The target is the 14 kDa phosphohistidine phosphatase from Sar.

Target sequence: MASSGPTTNAQDQAEAAAMRKGEGRGGTIAGLPPCAIEDGLQKYVLIQVGEGHLVRGAVSAAYHRDAAQPCVEQLSALGVDYEVLGGGRIALDRASKSIKIYGFSYGFPWQGRPRHDITADVVQAHFPGWTVTTSDEGY

Starting nanobody, numbered sequentially along its chain: QVQLVESGGGLVQPGGRLRLSCAASGFTFSLWVMQWYRQSPGTERELVAAISNDGIVTDYGDSVKGRFTISRDNAKTTVYLEMNSLKPEDTATYYCSANRHSTQYWGRGTQVTVSS

In silico complex, binder last:
Amino acid sequence: MASSGPTTNAQDQAEAAAMRKGEGRGGTIAGLPPCAIEDGLQKYVLIQVGEGHLVRGAVSAAYHRDAAQPCVEQLSALGVDYEVLGGGRIALDRASKSIKIYGFSYGFPWQGRPRHDITADVVQAHFPGWTVTTSDEGY
Amino acid sequence: QVQLVESGGGLVQPGGRLRLSCAASGFTFSLWVMQWYRQSPGTERELVAAISNDGIVTDYGDSVKGRFTISRDNAKTTVYLEMNSLKPEDTATYYCSANRHSTQYWGRGTQVTVSS
């Protein structure tokens, strides 16, 4: 276990706020998978696109905005309206076929309670035989 | 009221086939992952097959892969398990399950007995 405390600062929060919501011009999601997460412990973000959602996680993300940025750039290039709803962590254990979704993001604070339940839906559809659990605790 | 009602179980010879059905009601079926589990006396319930809400992604337990096929019909709110090349080891109570938001609903089960 190599977890550290929260990794955020005023600059991260300002940059996250600037990318949180994008207004497109009628573009659509083409070739973007609903779920892109990695093996292991990672930061993740939940992104709303129309009535749908995208989940993005990255083990290498120092900030939640790092997990969001490649997808936000793709959505902007495609002209798609989106909003990053929030973030947290995903612990994916391939050996046990289990995924835990928890925590929160300082850069992308949830408006209201964390919506890890939506993230769990997206993840479970990608991993239909796995055990997917959520918790509002942790960072 | 959520209901999951399994049918199609029975007694079959080794090498035989059965098709299980699970009729669902009381929830928006097309939003839920559907799963089949089985349990023999004295053992823990084990995953047999799973299918994503849109039917595109499937997963199978190692002991049934290649022999069993899960499918779903969202218009009929029904999930199926086609079981081929049945073995005595497949004898169990088979349960339909629906999973969403870490909520899991269970049927009452249907018995499959594979005996010579």
């Amino acid at each position: 276990m190599a977890s550290s405390g929260p990794t955020t600062n005023a600059q991260d929060q300002a940059e996250a706020a600037a990318m949180r919501k994008g207004e497109g011009r009628g573009g659509t999601i083409a070739g973007l998978p609903p779920c892109a997460i990695e093996d292991g412990l990672q930061k993740y973000v939940l992104i709303q696109v129309g009535e749908g959602h995208l989940v993005r996680g990255a083990v290498s993300a120092a900030y939640h905005r790092d997990a969001a940025q490649p997808c936000v750039e793709q959505l902007s290039a495609l002209g798609v309206d989106y909003e990053v709803l929030g973030g947290g962590r995903i612990a994916l254990d391939r050996a046990s076929k289990s995924i835990k979704i928890y925590g929160f993001s300082y850069g992308f604070p949830w408006q209201g309670r964390p919506r890890h339940d939506i993230t769990a839906d997206v993840v479970q559809a990608h991993f239909p035989g796995w055990t997917v659990t959520t918790s509002d605790e942790g960072y | 009221q959520v209901q999951l009602v399994e049918s199609g179980g029975g007694l079959v010879q080794p090498g035989g086939r059965l098709r299980l059905s699970c009729a669902a009601s009381g929830f928006t079926f097309s939003l839920w992952v559907m799963q089949w589990y089985r349990q023999s006396p004295g053992t823990e319930r084990e995953l047999v097959a799973a299918i994503s809400n849109d039917g595109i992604v499937t997963d199978y337990g190692d002991s049934v892969k290649g022999r069993f096929t899960i499918s779903r019909d969202n218009a009929k709110t029904t999930v199926y398990l086609e079981m081929n090349s049945l073995k005595p080891e497949d004898t169990a109570t088979y349960y339909c399950s629906a999973n969403r938001h870490s909520t899991q609903y269970w049927g009452r089960g249907t018995q499959v007995t594979v005996s010579s």

All structures here are predicted, and every outcome rests on computed interface scores rather than measurements.

## Candidate 1

Q: How does His101→Arg, in the nanobody's CDR3, compare with the starting design?

A: It is inferior by the score, so the starting design remains the incumbent. His101 rests against the target's helical Asp117. Arginine might seem a natural partner for that acid, but the complex can no longer be modelled reliably, which suggests that opposite charge is not enough here.

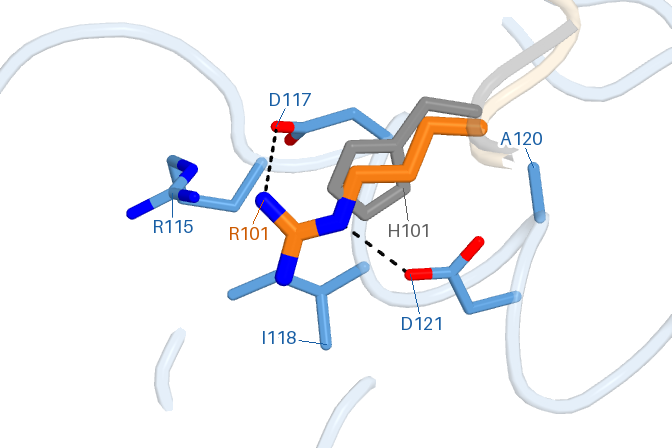
His101→Arg near target Asp117 and Asp121, with the old side chain gray, the new one orange and target residues blue. Throughout, dashed lines are the polar contacts of just the one model drawn; the discussion ignores those that don't recur across predictions.

## Candidate 2

Q: What follows from His101→Asp/Ser102→Asn in CDR3?

A: By the score, the pair is far inferior, and it is dropped. The incumbent's His101 meets target Asp117, while its Ser102 grazes the target strand from Val132 to Thr134. The candidate has no dependable placement. Repulsion between aspartates is plausible, although the two substitutions cannot be judged separately.

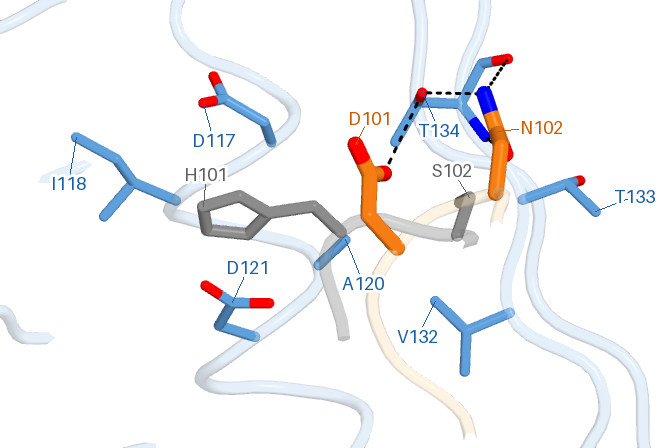
His101→Asp/Ser102→Asn beside target Asp117, Asp121 and Val132 to Thr134.

## Candidate 3

Q: How does the CDR3 substitution His101→Ser fare?

A: It is superior by the score and becomes the incumbent. Serine gives up histidine's contact with target Asp117 and hydrogen-bonds to target Asp121 through both backbone and side chain. Its short, hydroxyl-bearing side chain probably lets both donors reach the same carboxylate.

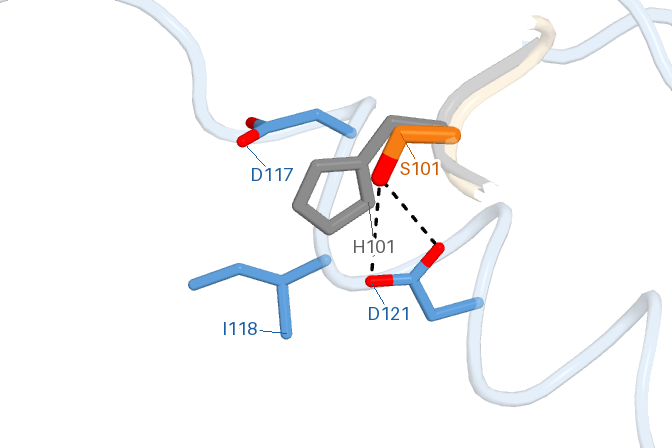
His101→Ser with target Asp117, Ile118 and Asp121.

## Candidate 4

Q: What does Leu47→Arg do in the nanobody framework?

A: The result is far inferior by the score, so Leu47 stays. Leucine lies against Gly129 in a target loop, whereas the arginine variant cannot be positioned with confidence. Glycine leaves its backbone exposed to close packing, which may suit a nonpolar neighbour better than a long, charged one.

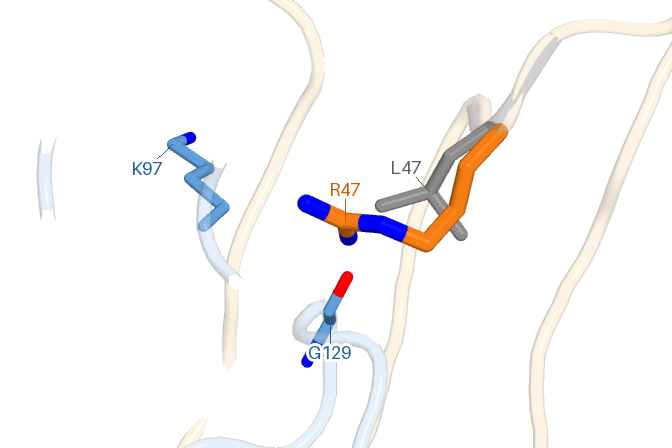
Leu47→Arg laid onto the earlier design's pose, near target Lys97 and Gly129.

## Candidate 5

Q: Where does Asn99→Thr, in CDR3, stand against the incumbent?

A: Threonine is superior by the score and is carried forward with Ser101. Asn99 only brushes the target's helical Gln124, while Thr99 settles against it. The branched side chain and its methyl group probably offer a better packing surface than the amide does.

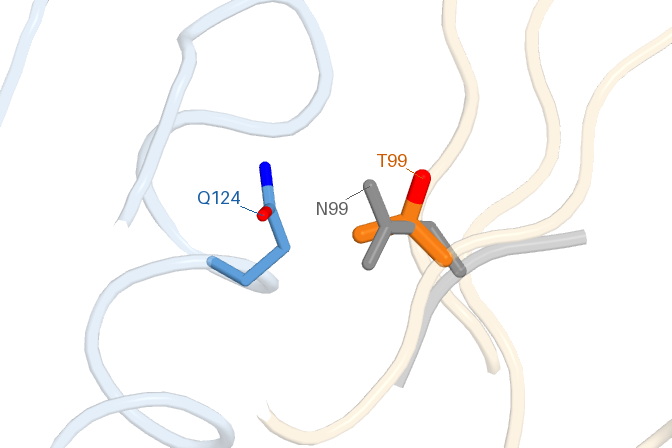
Asn99→Thr next to target Gln124.

## Candidate 6

Q: What happens with Ser52→Tyr/Ser101→Tyr, spanning CDR2 and CDR3?

A: This candidate is far inferior by the score, and both serines are retained. In the incumbent, Ser52 sits against target Ala125 and Ser101 hydrogen-bonds to target Asp121. With the tyrosines, no trustworthy arrangement emerges. Either ring could crowd the target helix, but neither is tested alone.

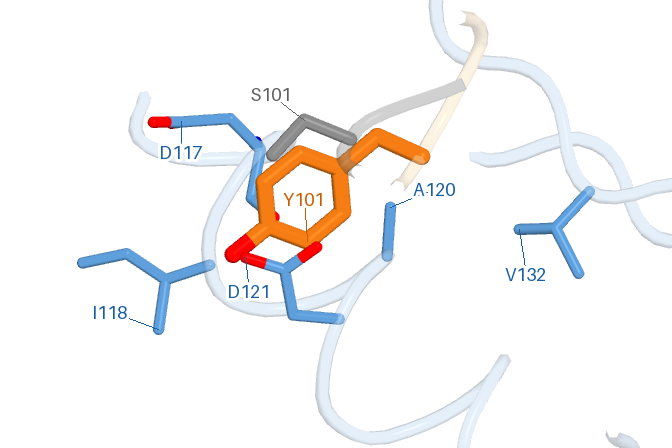
Ser101→Tyr superimposed on the earlier design's pose, near target Asp117, Asp121 and Val132.

## Candidate 7

Q: How does CDR3 respond to Thr99→Asn/Ser101→Gly?

A: The score marks the pair as far inferior, leaving the incumbent in place. The substitutions remove the threonine that meets target Gln124 and the hydroxyl that bonds to target Asp121, and the modelled complex becomes uncertain. Both losses may contribute, since candidate 5 already favors threonine over asparagine.

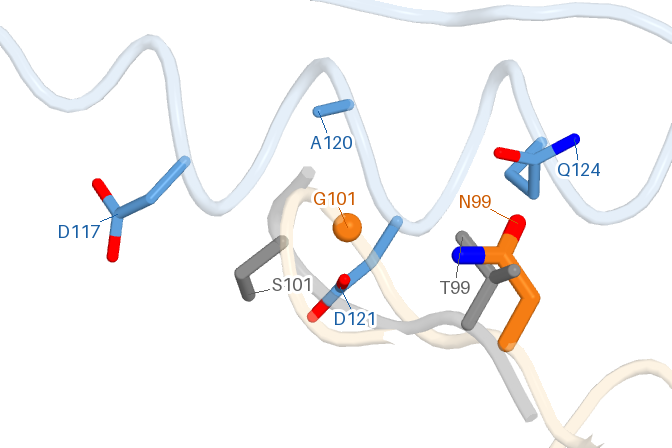
Thr99→Asn/Ser101→Gly with target Asp117, Asp121 and Gln124.

## Candidate 8

Q: What is the effect of Ser102→Thr in CDR3?

A: The two designs are about level by the score, and the incumbent stays. Its Ser102 now hydrogen-bonds to the backbone of target Val132, while the candidate's Thr102 leans on target Thr133 instead. Packing against this strand appears to make up for the lost bond.

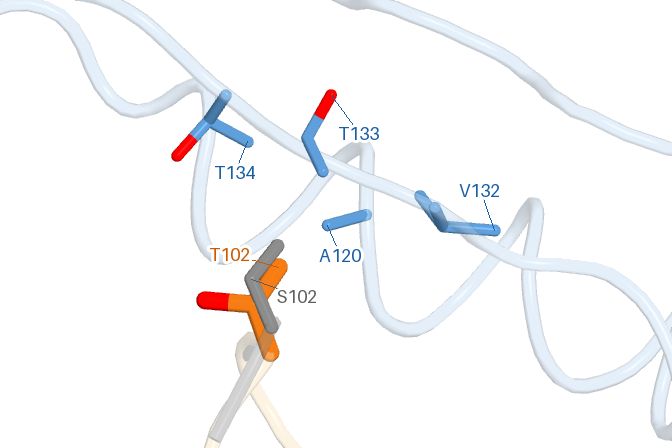
Ser102→Thr beside target Ala120 and Val132 to Thr134.

## Candidate 9

Q: With Thr99 present in CDR3, how does the reversion Ser101→His compare?

A: Histidine is inferior by the score, so serine remains. His101 touches target Asp121 and forms a side-chain hydrogen bond to it, but the bond from the binder's backbone disappears. The larger ring may hold the loop away from the position that allows both bonds.

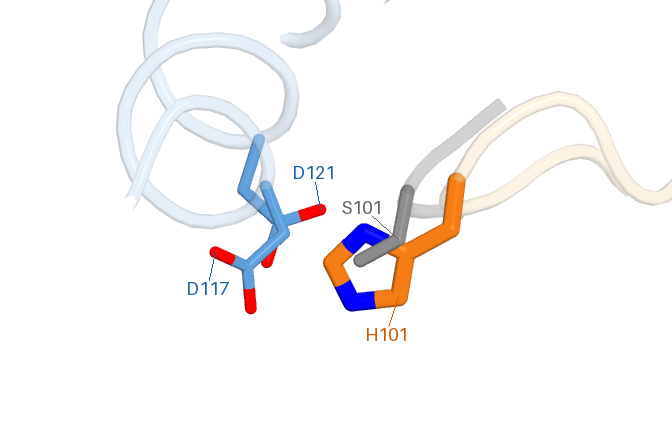
Ser101→His with target Asp117 and Asp121.

## Candidate 10

Q: What comes of Ser101→Asn/Ser102→Phe in CDR3?

A: Far inferior by the score, this pair is set aside. The incumbent's serines hydrogen-bond to target Asp121 and the backbone of target Val132, while their replacements leave the nanobody's placement unresolved. Added bulk between the target's helix and strand is a possible cause, though it cannot be assigned to either substitution.

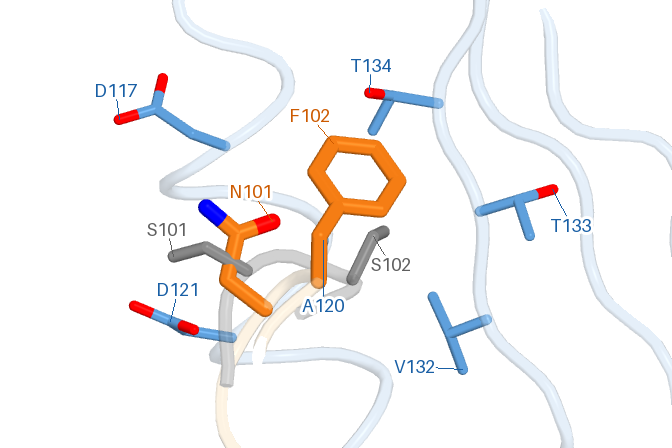
Ser101→Asn/Ser102→Phe near target Asp121 and Val132 to Thr134.

## Candidate 11

Q: How does Ser52→Gly, in CDR2, turn out?

A: It proves far inferior by the score and is not kept. Ser52 nestles against target Ala125, and with glycine there is no reliable model of the complex. Removing the side chain may leave a gap or loosen CDR2. Together with candidate 6, this is consistent with a site that suits a small side chain.

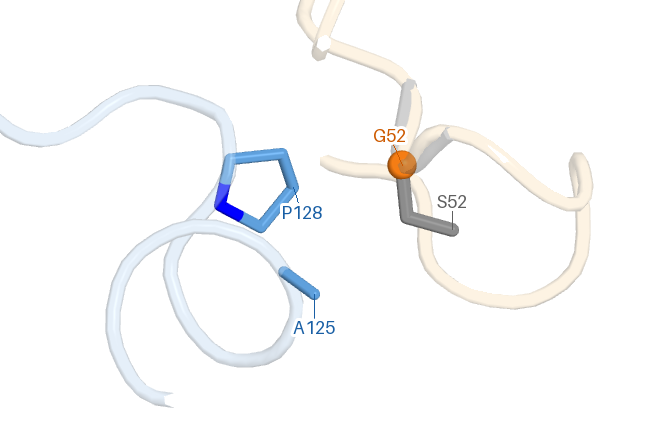
Ser52→Gly laid onto the earlier design's pose, beside target Ala125 and Pro128.

## Candidate 12

Q: Where does the CDR3 pair Arg100→Lys/Ser102→Ala stand?

A: The pair is superior by the score and joins Thr99 and Ser101 in the incumbent. Lys100 preserves arginine's salt bridge to target Asp121. Ala102 exchanges serine's hydrogen bond to the backbone of target Val132 for packing against target Thr133. Lysine's slimmer charged tip or alanine's compact methyl group could fit better, but neither is isolated.

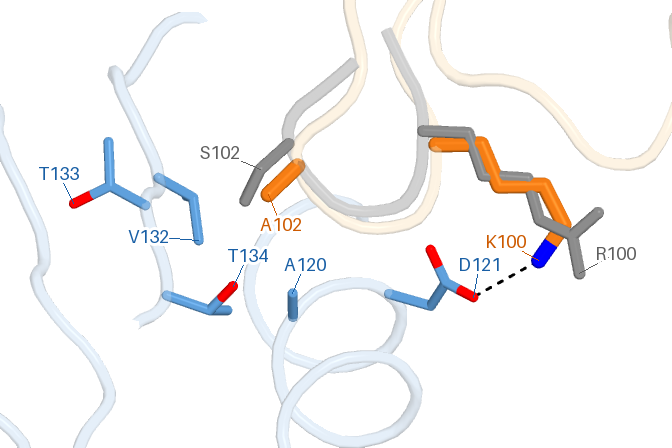
Arg100→Lys/Ser102→Ala with target Asp121 and Val132 to Thr134.

## Candidate 13

Q: What results from Leu47→Gly/Ser101→Arg, in the framework and CDR3?

A: By the score it is far inferior, and the incumbent holds. The leucine that covers target Gly129 and the serine that bonds to target Asp121 are both gone, and the prediction settles on no convincing orientation. A cavity at binder position 47, crowding at 101, or both could be responsible.

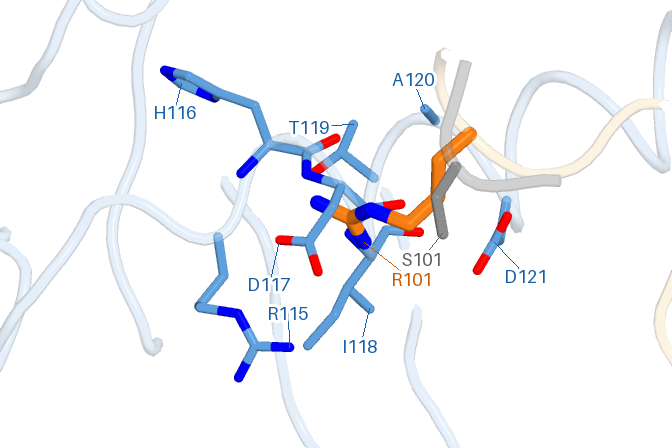
Ser101→Arg superimposed on the earlier design's pose, alongside target Arg115 to Asp121.

## Candidate 14

Q: How does Ser30→Asn, in CDR1, compare?

A: It is roughly equal by the score, so Ser30 is retained. Neither residue makes a persistent contact with the target, which probably explains why exchanging one small polar side chain for another matters little.

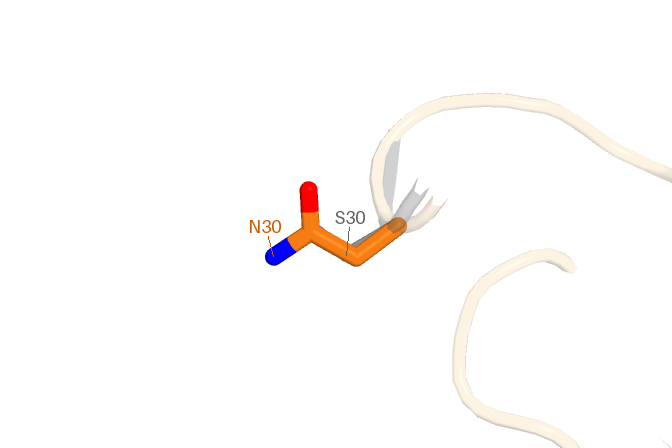
Ser30→Asn, with no target residue close enough to be drawn.

## Candidate 15

Q: What does Ser101→Gly do on its own in CDR3?

A: Glycine is far inferior by the score and is discarded. Its backbone still hydrogen-bonds to target Asp121, but the hydroxyl's bond is gone. Binder Lys100 gains packing against Asp121, while binder Ala102 loses its contact with target Thr133. Serine therefore seems both to grip the acid and to position the neighbouring loop residues.

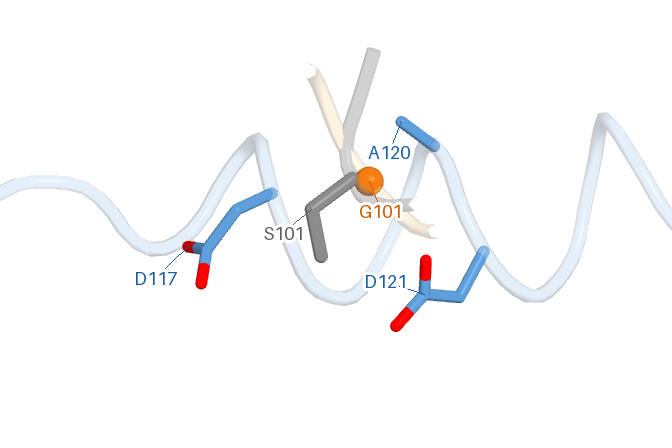
Ser101→Gly near target Asp117, Ala120 and Asp121.

## Candidate 16

Q: How does Ser101→Gln fare at the same CDR3 position?

A: The candidate is inferior by the score, and Ser101 stays. Glutamine keeps the backbone hydrogen bond to target Asp121 and reaches target Asp117, but it lacks serine's side-chain bond. Binder Ala102 again parts from target Thr133. The longer side chain's new contact apparently does not repay those losses.

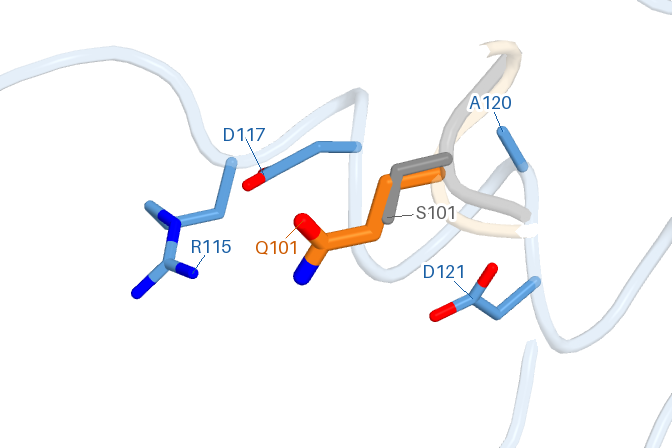
Ser101→Gln with target Arg115, Asp117, Ala120 and Asp121.

## What the predictions favor

The best design overall is candidate 12, which carries Asn99→Thr/Arg100→Lys/His101→Ser/Ser102→Ala. It is far superior to the starting design by the score, and its interface is predicted with confidence.

Final sequence: QVQLVESGGGLVQPGGRLRLSCAASGFTFSLWVMQWYRQSPGTERELVAAISNDGIVTDYGDSVKGRFTISRDNAKTTVYLEMNSLKPEDTATYYCSATKSATQYWGRGTQVTVSS

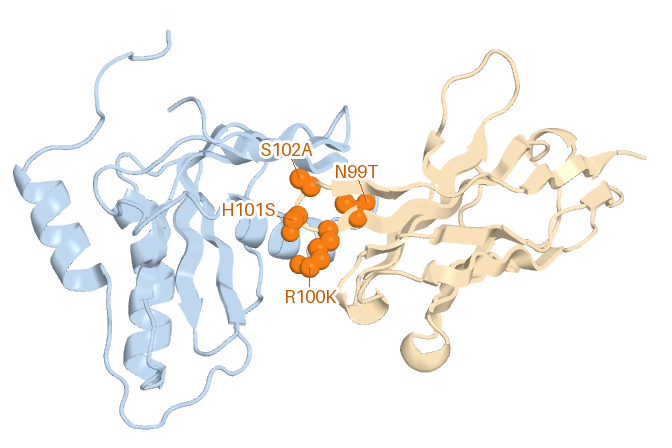
The whole final complex, with the target pale blue, the binder pale orange and side chains that differ from the start as orange spheres.

In CDR3, the predictions favor compact Thr99 against target Gln124, a positive residue at 100 paired with target Asp121, and a small residue at 102 beside the target strand around Thr133. The clearest preference is for Ser101, the only residue tried there that is seen to bond to Asp121 through both backbone and side chain.

Elsewhere, the favored design keeps Leu47 on target Gly129 and Ser52 on target Ala125. Binder Val33, Ala50 and Val57 form a nonpolar seat for target Pro128, whose backbone hydrogen-bonds to binder Gln35, although none of these positions is varied. The starting salt bridge between binder Asp59 and target Lys97 is absent from the final contacts, so it may be dispensable.

The predictions argue against glycine or larger side chains at binder position 101, arginine at 47 and glycine at 52. Aromatic rings at 52 or 102 and glycine at 47 also look unfavorable, though that evidence comes only from pairs that replace Ser101 as well.